Biochemist: This site on GrpE, from the Parcubacteria group, mixes exposed leucines with charged side chains. How does an antibody Fv cover the grease while satisfying the charges?

The target: MDEPEIIEAELENGSPPDPIEKLNTLKEKLKAIEEEKKQYLEGWQRAKADLINSRRDEERKMSDWRGMIENQVILEFMPVLDSFEIALKHRHEPPMPEDSMRGFQLIYAQLLDTLRRLGVQPIKTKNEMFDPAFHEAIEEIETDAPSGRIIEEIQKGYRRGEVLLRPARVKVAK

The starting Fv: VH: EVQLQQSGAEVVRSGASVKLSCTASGFTFTRLVIHWVKQRPEKGLEWIGWILQEWIAKYVPKFQGKATMTADTSSNTAYLQLSSLTSEDTAVYYCNAYNLLSPSTPPYWGQGTLVTVSA VL: DIVMTQSQKFMSTSVGDRVSITCKASQNIGSYLAWYQQKPGQSPKLMIYSASTRYTGVPDRFTGSGSGTDFTLTISNMQSEDLADYFCQQSYSSYYTFGAGTKLELK

The two are predicted to dock like this:
């Protein structure tokens, strides 16, 4: 009667592993690894989306900052525009020759075109009612016009898209 | 070459307002200075003022309050509004255009618009 | 305001004549003066600018002269198509003014 050979195997807890139990253990490890892989994949996808969103946010901040700086620079030229308007509308003594007037008109037209390309527009005041969103009333005048009608523009106002650069200073009907 | 087309003749009642138009073609509107001139028989020509784009206008003092000049650069059109009309406002109204890029070039004249103020 | 005076309202002339139309400014305007021609039912037509410079297409028989306060438009060898109203305009001041005009008529 032959002696059964005892195959020396690594025993867990002093017993040979049950083949079915070992299969189930591997299935559980595989399931756990697949779940961990899924979690890392979801984390990676979230990180990628966050990076894309962060880059969009930075681009928006840069655009906003550029717009603010541009508005600030444009605002520094408003006194030059005011001086041109005074020179063009003033009754000069002695009178200004036509050649000089035409020269100022040309330079002013070129300046206005540049401002228009930058999105700058004048605040409308002619035949308009006072609107505190766009106008600053500096005086009320007793006239036949309806109350709140803009009578005179003292200083031109400007806007750039939705941004008010400077309100128009006006006199209004009482 | 600049061409100016003015609106048609108007018959309006005393005390009313009228708005005349002057449409430019053949040149960059933003480089034209549009002048308005009133002509009555026996009284000759009277300059009203000028407008540059939508931005700035200059008036002879006697026409301040009577005349309002506006413009629309998108339609290449200048406007003259006359308010509180009287018989003294019956006239032919001309627009003319000065080309700022050619300062030695004479002004281009529109055909004129007759305004008749009735009692 | 600068007043522009054309002392003659009407001038009678004949074809082939030499005609001189005068314009006087109330102050020195240098050479900032233009001459316009206007025919019935038409808008004004520029003939002379800068006192003496003919506009393109204006016949050589039209000559502008003068400076300061006294200006003259001269038409040599008068033609039938030259019968019109002629007026001066100063462009020295930013408030332009016109003469009352001189109408040329056949004798």
């Amino acid at each position: 009667m032959d002696e059964p050979e005892i195959i020396e195997a690594e025993l867990e807890n002093g017993s040979p592993p049950d083949p079915i139990e070992k299969l189930n253990t591997l299935k559980e490890k595989l399931k756990a690894i697949e779940e961990e892989k899924k979690q890392y994949l979801e984390g990676w996808q979230r990180a990628k989306a966050d990076l894309i969103n962060s880059r969009r946010d930075e681009e928006r901040k840069m655009s906003d900052w550029r717009g603010m700086i541009e508005n600030q620079v444009i605002l520094e030229f408003m006194p030059v525009l005011d001086s041109f308007e005074i020179a063009l509308k003033h009754r000069h003594e002695p009178p200004m020759p036509e050649d000089s007037m035409r020269g100022f008109q040309l330079i002013y037209a070129q300046l206005l075109d540049t401002l228009r390309r930058l999105g700058v527009q004048p605040i409308k005041t002619k035949n308009e009612m006072f609107d505190p969103a766009f106008h600053e009333a500096i005086e009320e005048i007793e006239t036949d016009a309806p109350s709140g009608r803009i009578i005179e523009e003292i200083q031109k106002g400007y806007r750039r898209g939705e941004v008010l650069l400077r309100p128009a200073r006006v006199k209004v009907a009482k | 070459e600049v061409q100016l087309q003015q609106s048609g003749a108007e018959v309006v009642r005393s005390g009313a307002s009228v708005k005349l138009s002057c449409t430019a073609s053949g040149f960059t509107f933003t480089r034209l200075v549009i002048h308005w001139v009133k002509q009555r028989p026996e009284k000759g020509l009277e300059w009203i003022g000028w407008i540059l784009q939508e931005w700035i206008a200059k008036y002879v003092p006697k026409f301040q309050g009577k005349a309002t000049m506006t413009a629309d650069t998108s339609s290449n059109t200048a406007y003259l509004q006359l308010s509180s009309l009287t018989s003294e406002d019956t006239a032919v109204y001309y627009c003319n255009a000065y080309n700022l890029l050619s300062p030695s070039t004479p002004p281009y004249w529109g055909q004129g618009t007759l305004v008749t103020v009735s009692a | 305001d600068i007043v522009m005076t054309q002392s003659q309202k009407f001038m009678s002339t004949s074809v082939g004549d030499r005609v001189s139309i005068t314009c006087k400014a109330s102050q020195n305007i240098g050479s900032y003066l233009a001459w316009y021609q206007q025919k019935p039912g038409q808008s004004p037509k520029l003939m002379i600018y800068s006192a003496s410079t003919r506009y393109t297409g204006v016949p050589d028989r039209f000559t502008g002269s003068g400076s300061g306060t006294d200006f003259t438009l001269t038409i040599s060898n008068m033609q039938s198509e030259d019968l019109a109203d002629y007026f001066c305009q100063q462009s020295y001041s930013s408030y332009y003014t016109f003469g009352a005009g001189t109408k040329l008529e056949l004798k």

Structural biologist: Every structure and binding verdict here comes from computation, with nothing measured. Numbering runs sequentially along each chain.

Biochemist: Take heavy-chain L to Y at position 100 and light-chain Y to R at position 96. The leucine touches target R102, Q105 and L106; the tyrosine, target E98. Enhancing, neutral or detrimental?

Structural biologist: Strongly detrimental, as predicted. No reliable pose emerges. Crowding or repulsion near target R102 could contribute.

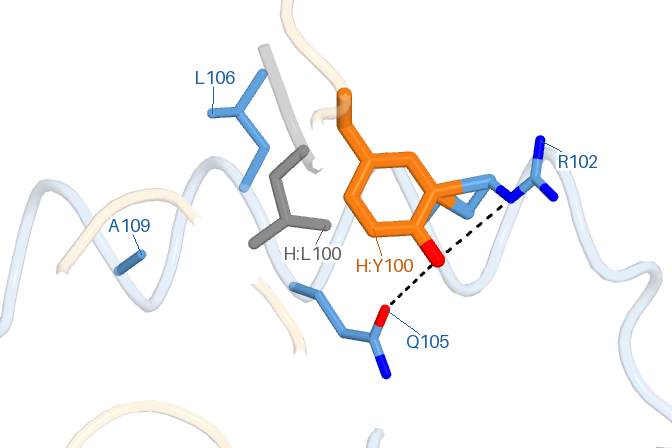
Heavy-chain L to Y at position 100 near target R102, Q105 and L106, with the old side chain gray, the new orange and the target blue. Each close-up shows one of several predicted models, with close polar atoms joined by dashes; the text goes by what most predictions agree on, which may be fewer bonds.

Biochemist: Next, heavy-chain T to Q at position 30 and Y to P at position 98. The threonine grazes target A109 and D113; the tyrosine meets target R102. Help or hurt?

Structural biologist: It hurts predicted binding badly, leaving placement uncertain. Proline may distort the loop, though neither change is isolated.

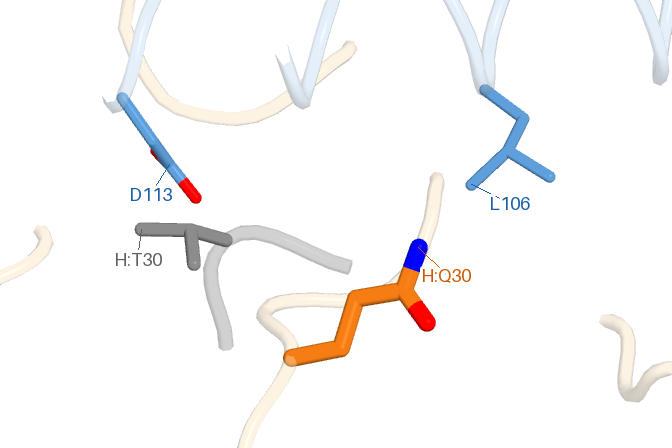
Heavy-chain T to Q at position 30, overlaid on the earlier pose, with target L106 and D113.

Biochemist: Is binding impaired by light-chain S to E at position 93? The serine rests against target P95.

Structural biologist: Not at all; predicted binding improves. Glutamate keeps that contact and adds a salt bridge to target R91, the likely benefit. This becomes the working design.

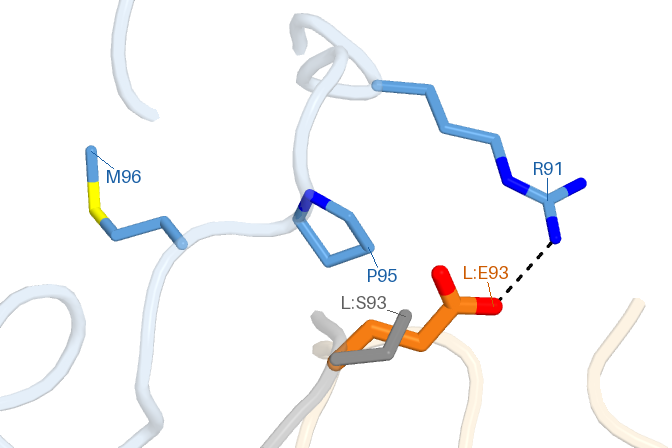
Light-chain S to E at position 93, with target R91, P95 and M96.

Biochemist: Would heavy-chain W to P at position 50 plus light-chain Y to F at position 32 make the complex more or less stable? The originals touch target L88 and P97, respectively.

Structural biologist: Far less stable in the model, with no convincing arrangement. Proline may disrupt the strand, while phenylalanine lacks a hydrogen-bonding hydroxyl; either could matter.

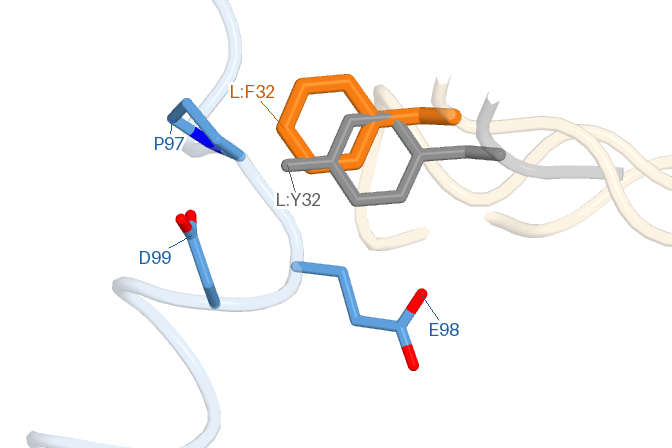
Light-chain Y to F at position 32, with target P97, E98 and D99.

Biochemist: Would heavy-chain V to Q at position 33 and H to D at position 35 alter binding? Valine touches target Q105; histidine has no steady partner.

Structural biologist: Essentially no difference is predicted. Glutamine hydrogen-bonds to target R102 and Q105, while aspartate finds no lasting target contact. The cost of burying polar groups may cancel the gain. The working design stands.

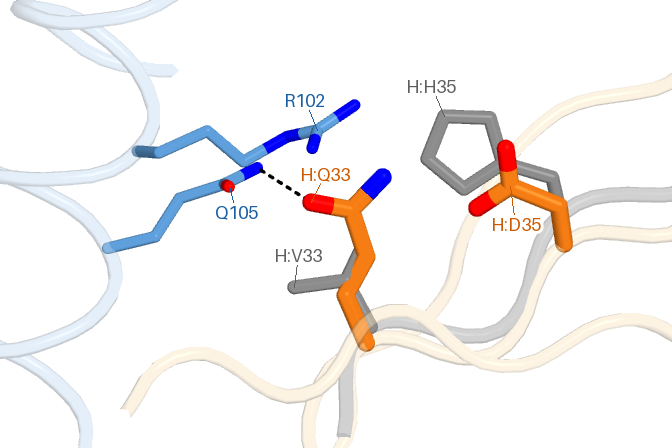
Heavy-chain V to Q at position 33 and H to D at position 35, with target R102 and Q105.

Biochemist: Classify heavy-chain W to L at position 55 with light-chain Y to A at position 96. Tryptophan lies against target L112, L115, V120, Q121, P122 and Y158, with a backbone hydrogen bond to K156. Tyrosine skims target E98 and R102.

Structural biologist: Highly detrimental to predicted affinity, with no dependable pose. Both side chains shrink, probably sacrificing packing.

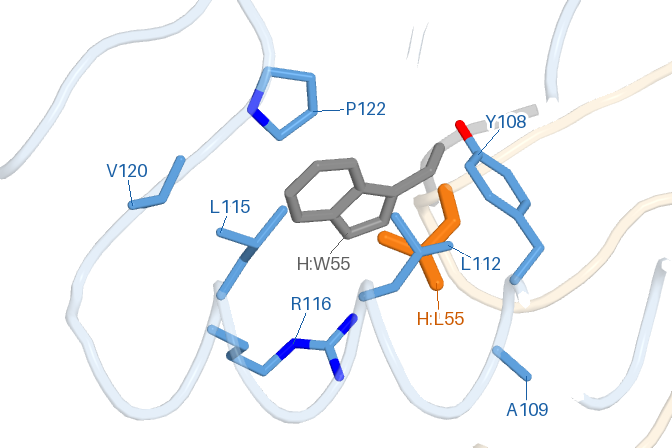
Heavy-chain W to L at position 55, overlaid on the earlier pose, with target L112, L115, V120 and P122.

Biochemist: Does heavy-chain A to S at position 57 with light-chain E to D at position 93 help or hurt? Alanine brushes target K89; glutamate pairs with target R91 and touches P95.

Structural biologist: It helps predicted binding, and both join the working design. Serine hydrogen-bonds to target K126, and aspartate keeps glutamate's contacts. Hydrogen bonds also appear from heavy-chain H35 to target R102, heavy-chain M69's backbone to target K126, and light-chain Y32 to target D99. The interface may settle more snugly, but neither change earns sole credit.

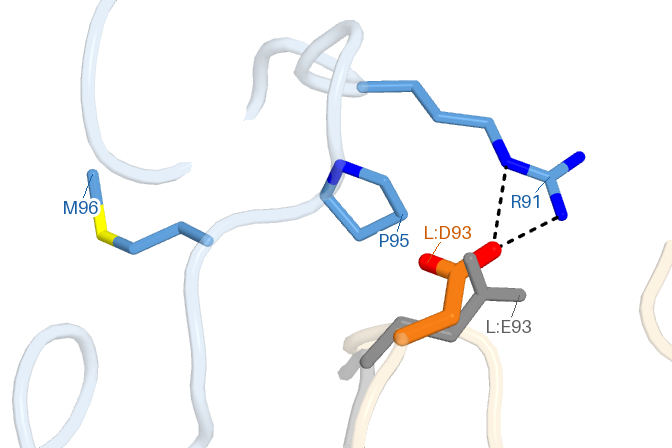
Light-chain E to D at position 93, with target R91, P95 and M96.

Biochemist: Is binding impaired by heavy-chain S to N at position 57 and light-chain Y to H at position 92? Serine bonds to target K126; tyrosine leans on target P95.

Structural biologist: Yes, the prediction is weaker. Histidine still meets target P95, but asparagine only grazes target K89 and K126. Heavy-chain H35, W55 and T68 lose contact with target R102, L115 and K126, respectively, suggesting a shifted fit.

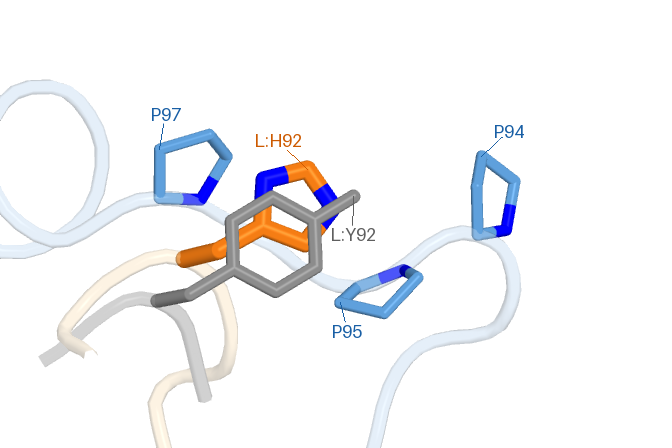
Light-chain Y to H at position 92, with target P94, P95 and P97.

Biochemist: Consider heavy-chain I to P at position 51 and light-chain Y to W at position 92. Isoleucine scarcely reaches target K126; tyrosine contacts target P95. A more or less stable complex?

Structural biologist: Much less stable, as modelled, and the pose is unresolved. Proline might deform the heavy-chain binding loop, or tryptophan might be too bulky.

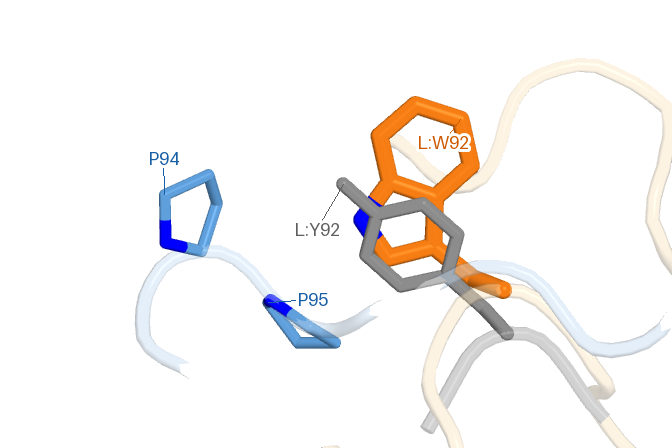
Light-chain Y to W at position 92, overlaid on the earlier pose, with target P94 and P95.

Biochemist: Would heavy-chain L to F at position 100 with light-chain S to G at position 94 bind differently? Leucine contacts target R102, Q105 and L106; serine brushes target M101.

Structural biologist: Yes, far more weakly by prediction, without a trustworthy pose. Both steps placing an aromatic at heavy-chain 100 fare poorly, hinting at limited room, though each carries a second change.

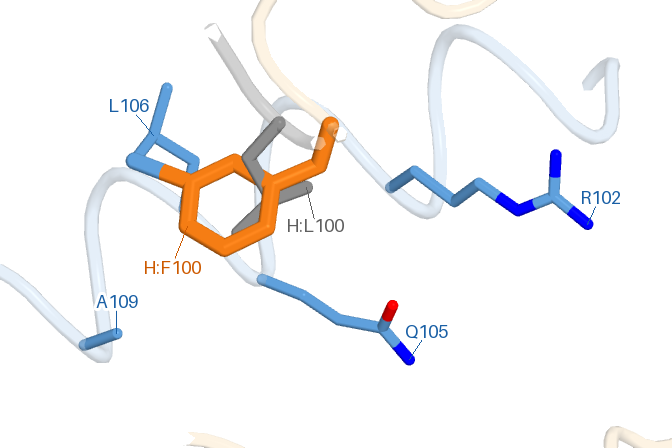
Heavy-chain L to F at position 100, with target R102, Q105 and L106.

Biochemist: How would you classify light-chain S to H at position 91? Serine sits against target E98.

Structural biologist: Detrimental to computed affinity. Histidine touches and hydrogen-bonds to target E98, but heavy-chain H35, W55 and Q81 lose contact with target R102, Q121 and N127, respectively. The larger ring may nudge the whole Fv.

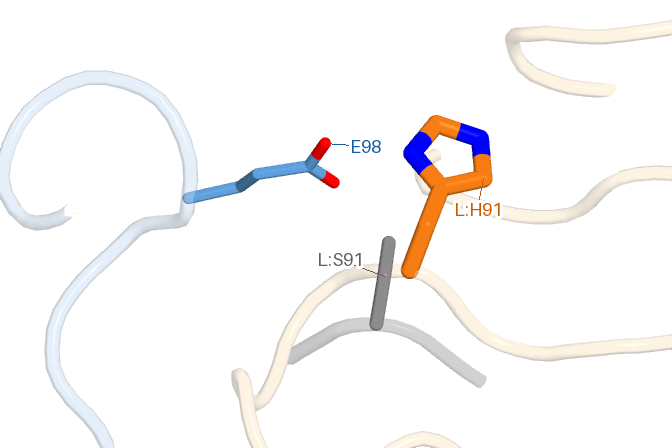
Light-chain S to H at position 91, with target E98.

Biochemist: Does heavy-chain L to D at position 52 help or hurt? Leucine covers target Q105 and A109.

Structural biologist: It hurts severely in the prediction, and no clear binding mode remains. Burying a carboxylate against this uncharged stretch of helix is probably costly.

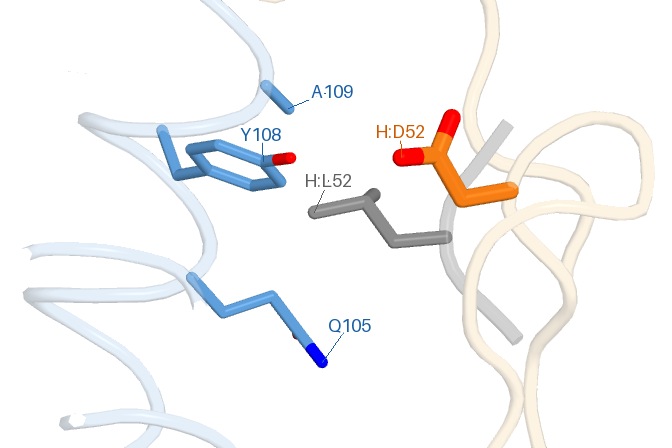
Heavy-chain L to D at position 52, with target Q105, Y108 and A109.

Biochemist: Is binding impaired by heavy-chain W to G at position 55 and light-chain S to N at position 91? Tryptophan spans the target patch around L112 and P122; serine adjoins target E98.

Structural biologist: Yes, predicted binding falls sharply, with no credible placement. Both steps removing this tryptophan suggest its broad ring matters, although neither isolates it.

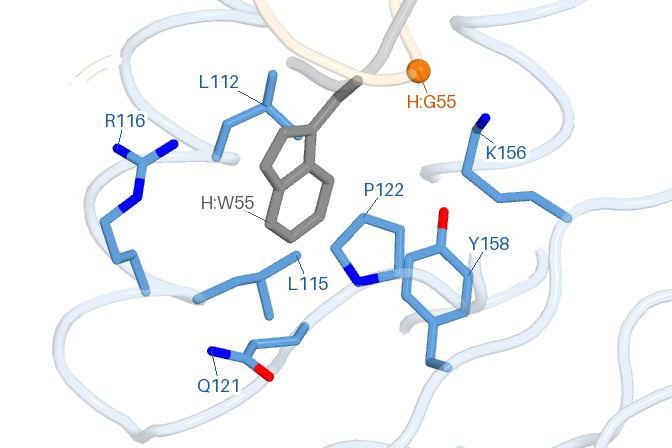
Heavy-chain W to G at position 55, overlaid on the earlier pose, with target L112, P122 and Y158.

Biochemist: With heavy-chain K to S at position 58 and S to P at position 104, is the complex more or less stable? Lysine lies against target K89; the original serine has no steady target contact.

Structural biologist: More stable, as modelled, so both are kept. Heavy-chain S58 touches target K89 and hydrogen-bonds to its backbone, while heavy-chain P104 stays unengaged. Heavy-chain Q53 loses hydrogen bonds to target D113 and the A109 backbone. Reduced repulsion between lysines, or a stiffer loop, may outweigh that loss.

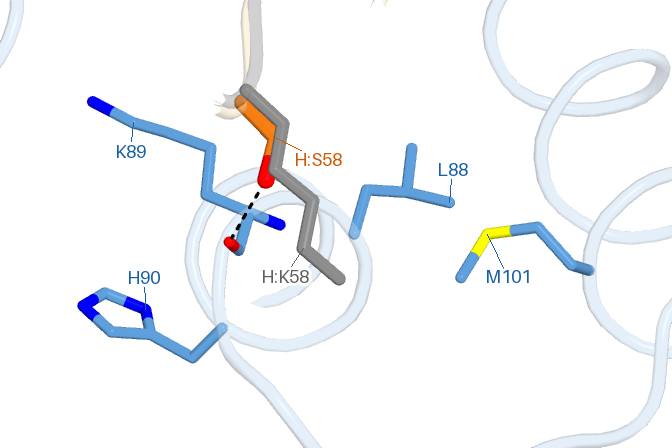
Heavy-chain K to S at position 58, with target L88, K89 and H90.

Biochemist: Which design is best overall?

Structural biologist: The one carrying heavy-chain S57, S58 and P104 with light-chain D93. It is predicted to bind far better than the start, with a confidently modelled interface.

Its sequence: VH: EVQLQQSGAEVVRSGASVKLSCTASGFTFTRLVIHWVKQRPEKGLEWIGWILQEWISSYVPKFQGKATMTADTSSNTAYLQLSSLTSEDTAVYYCNAYNLLSPPTPPYWGQGTLVTVSA VL: DIVMTQSQKFMSTSVGDRVSITCKASQNIGSYLAWYQQKPGQSPKLMIYSASTRYTGVPDRFTGSGSGTDFTLTISNMQSEDLADYFCQQSYDSYYTFGAGTKLELK

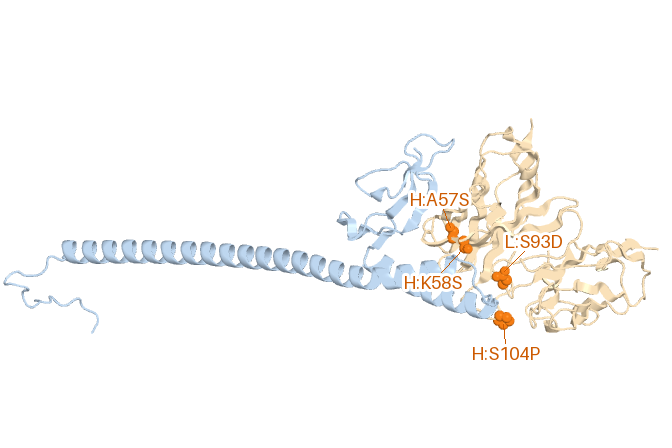
The final complex, with the target pale blue, the binder pale orange and side chains differing from the start as orange spheres.

Biochemist: So what does this target want?

Structural biologist: The predictions favor a hydrophobic core: heavy-chain L52 against target A109 and, on less direct evidence, heavy-chain W50, W55 and L100 against the target's leucines. Around it they favor complementary charges, with heavy-chain R31 and E54 facing target D113 and R116, and an acid at light-chain 93 facing target R91. Small polar side chains suit heavy-chain 57 and 58 and light-chain 91.

They argue against an acid at heavy-chain 52 and bulk at light-chain 91. Paired changes also caution against aromatics at heavy-chain 100, shrinking heavy-chain 55, and proline at heavy-chain 50, 51 or 98. An extra hydrogen bond alone does not ensure better predicted binding.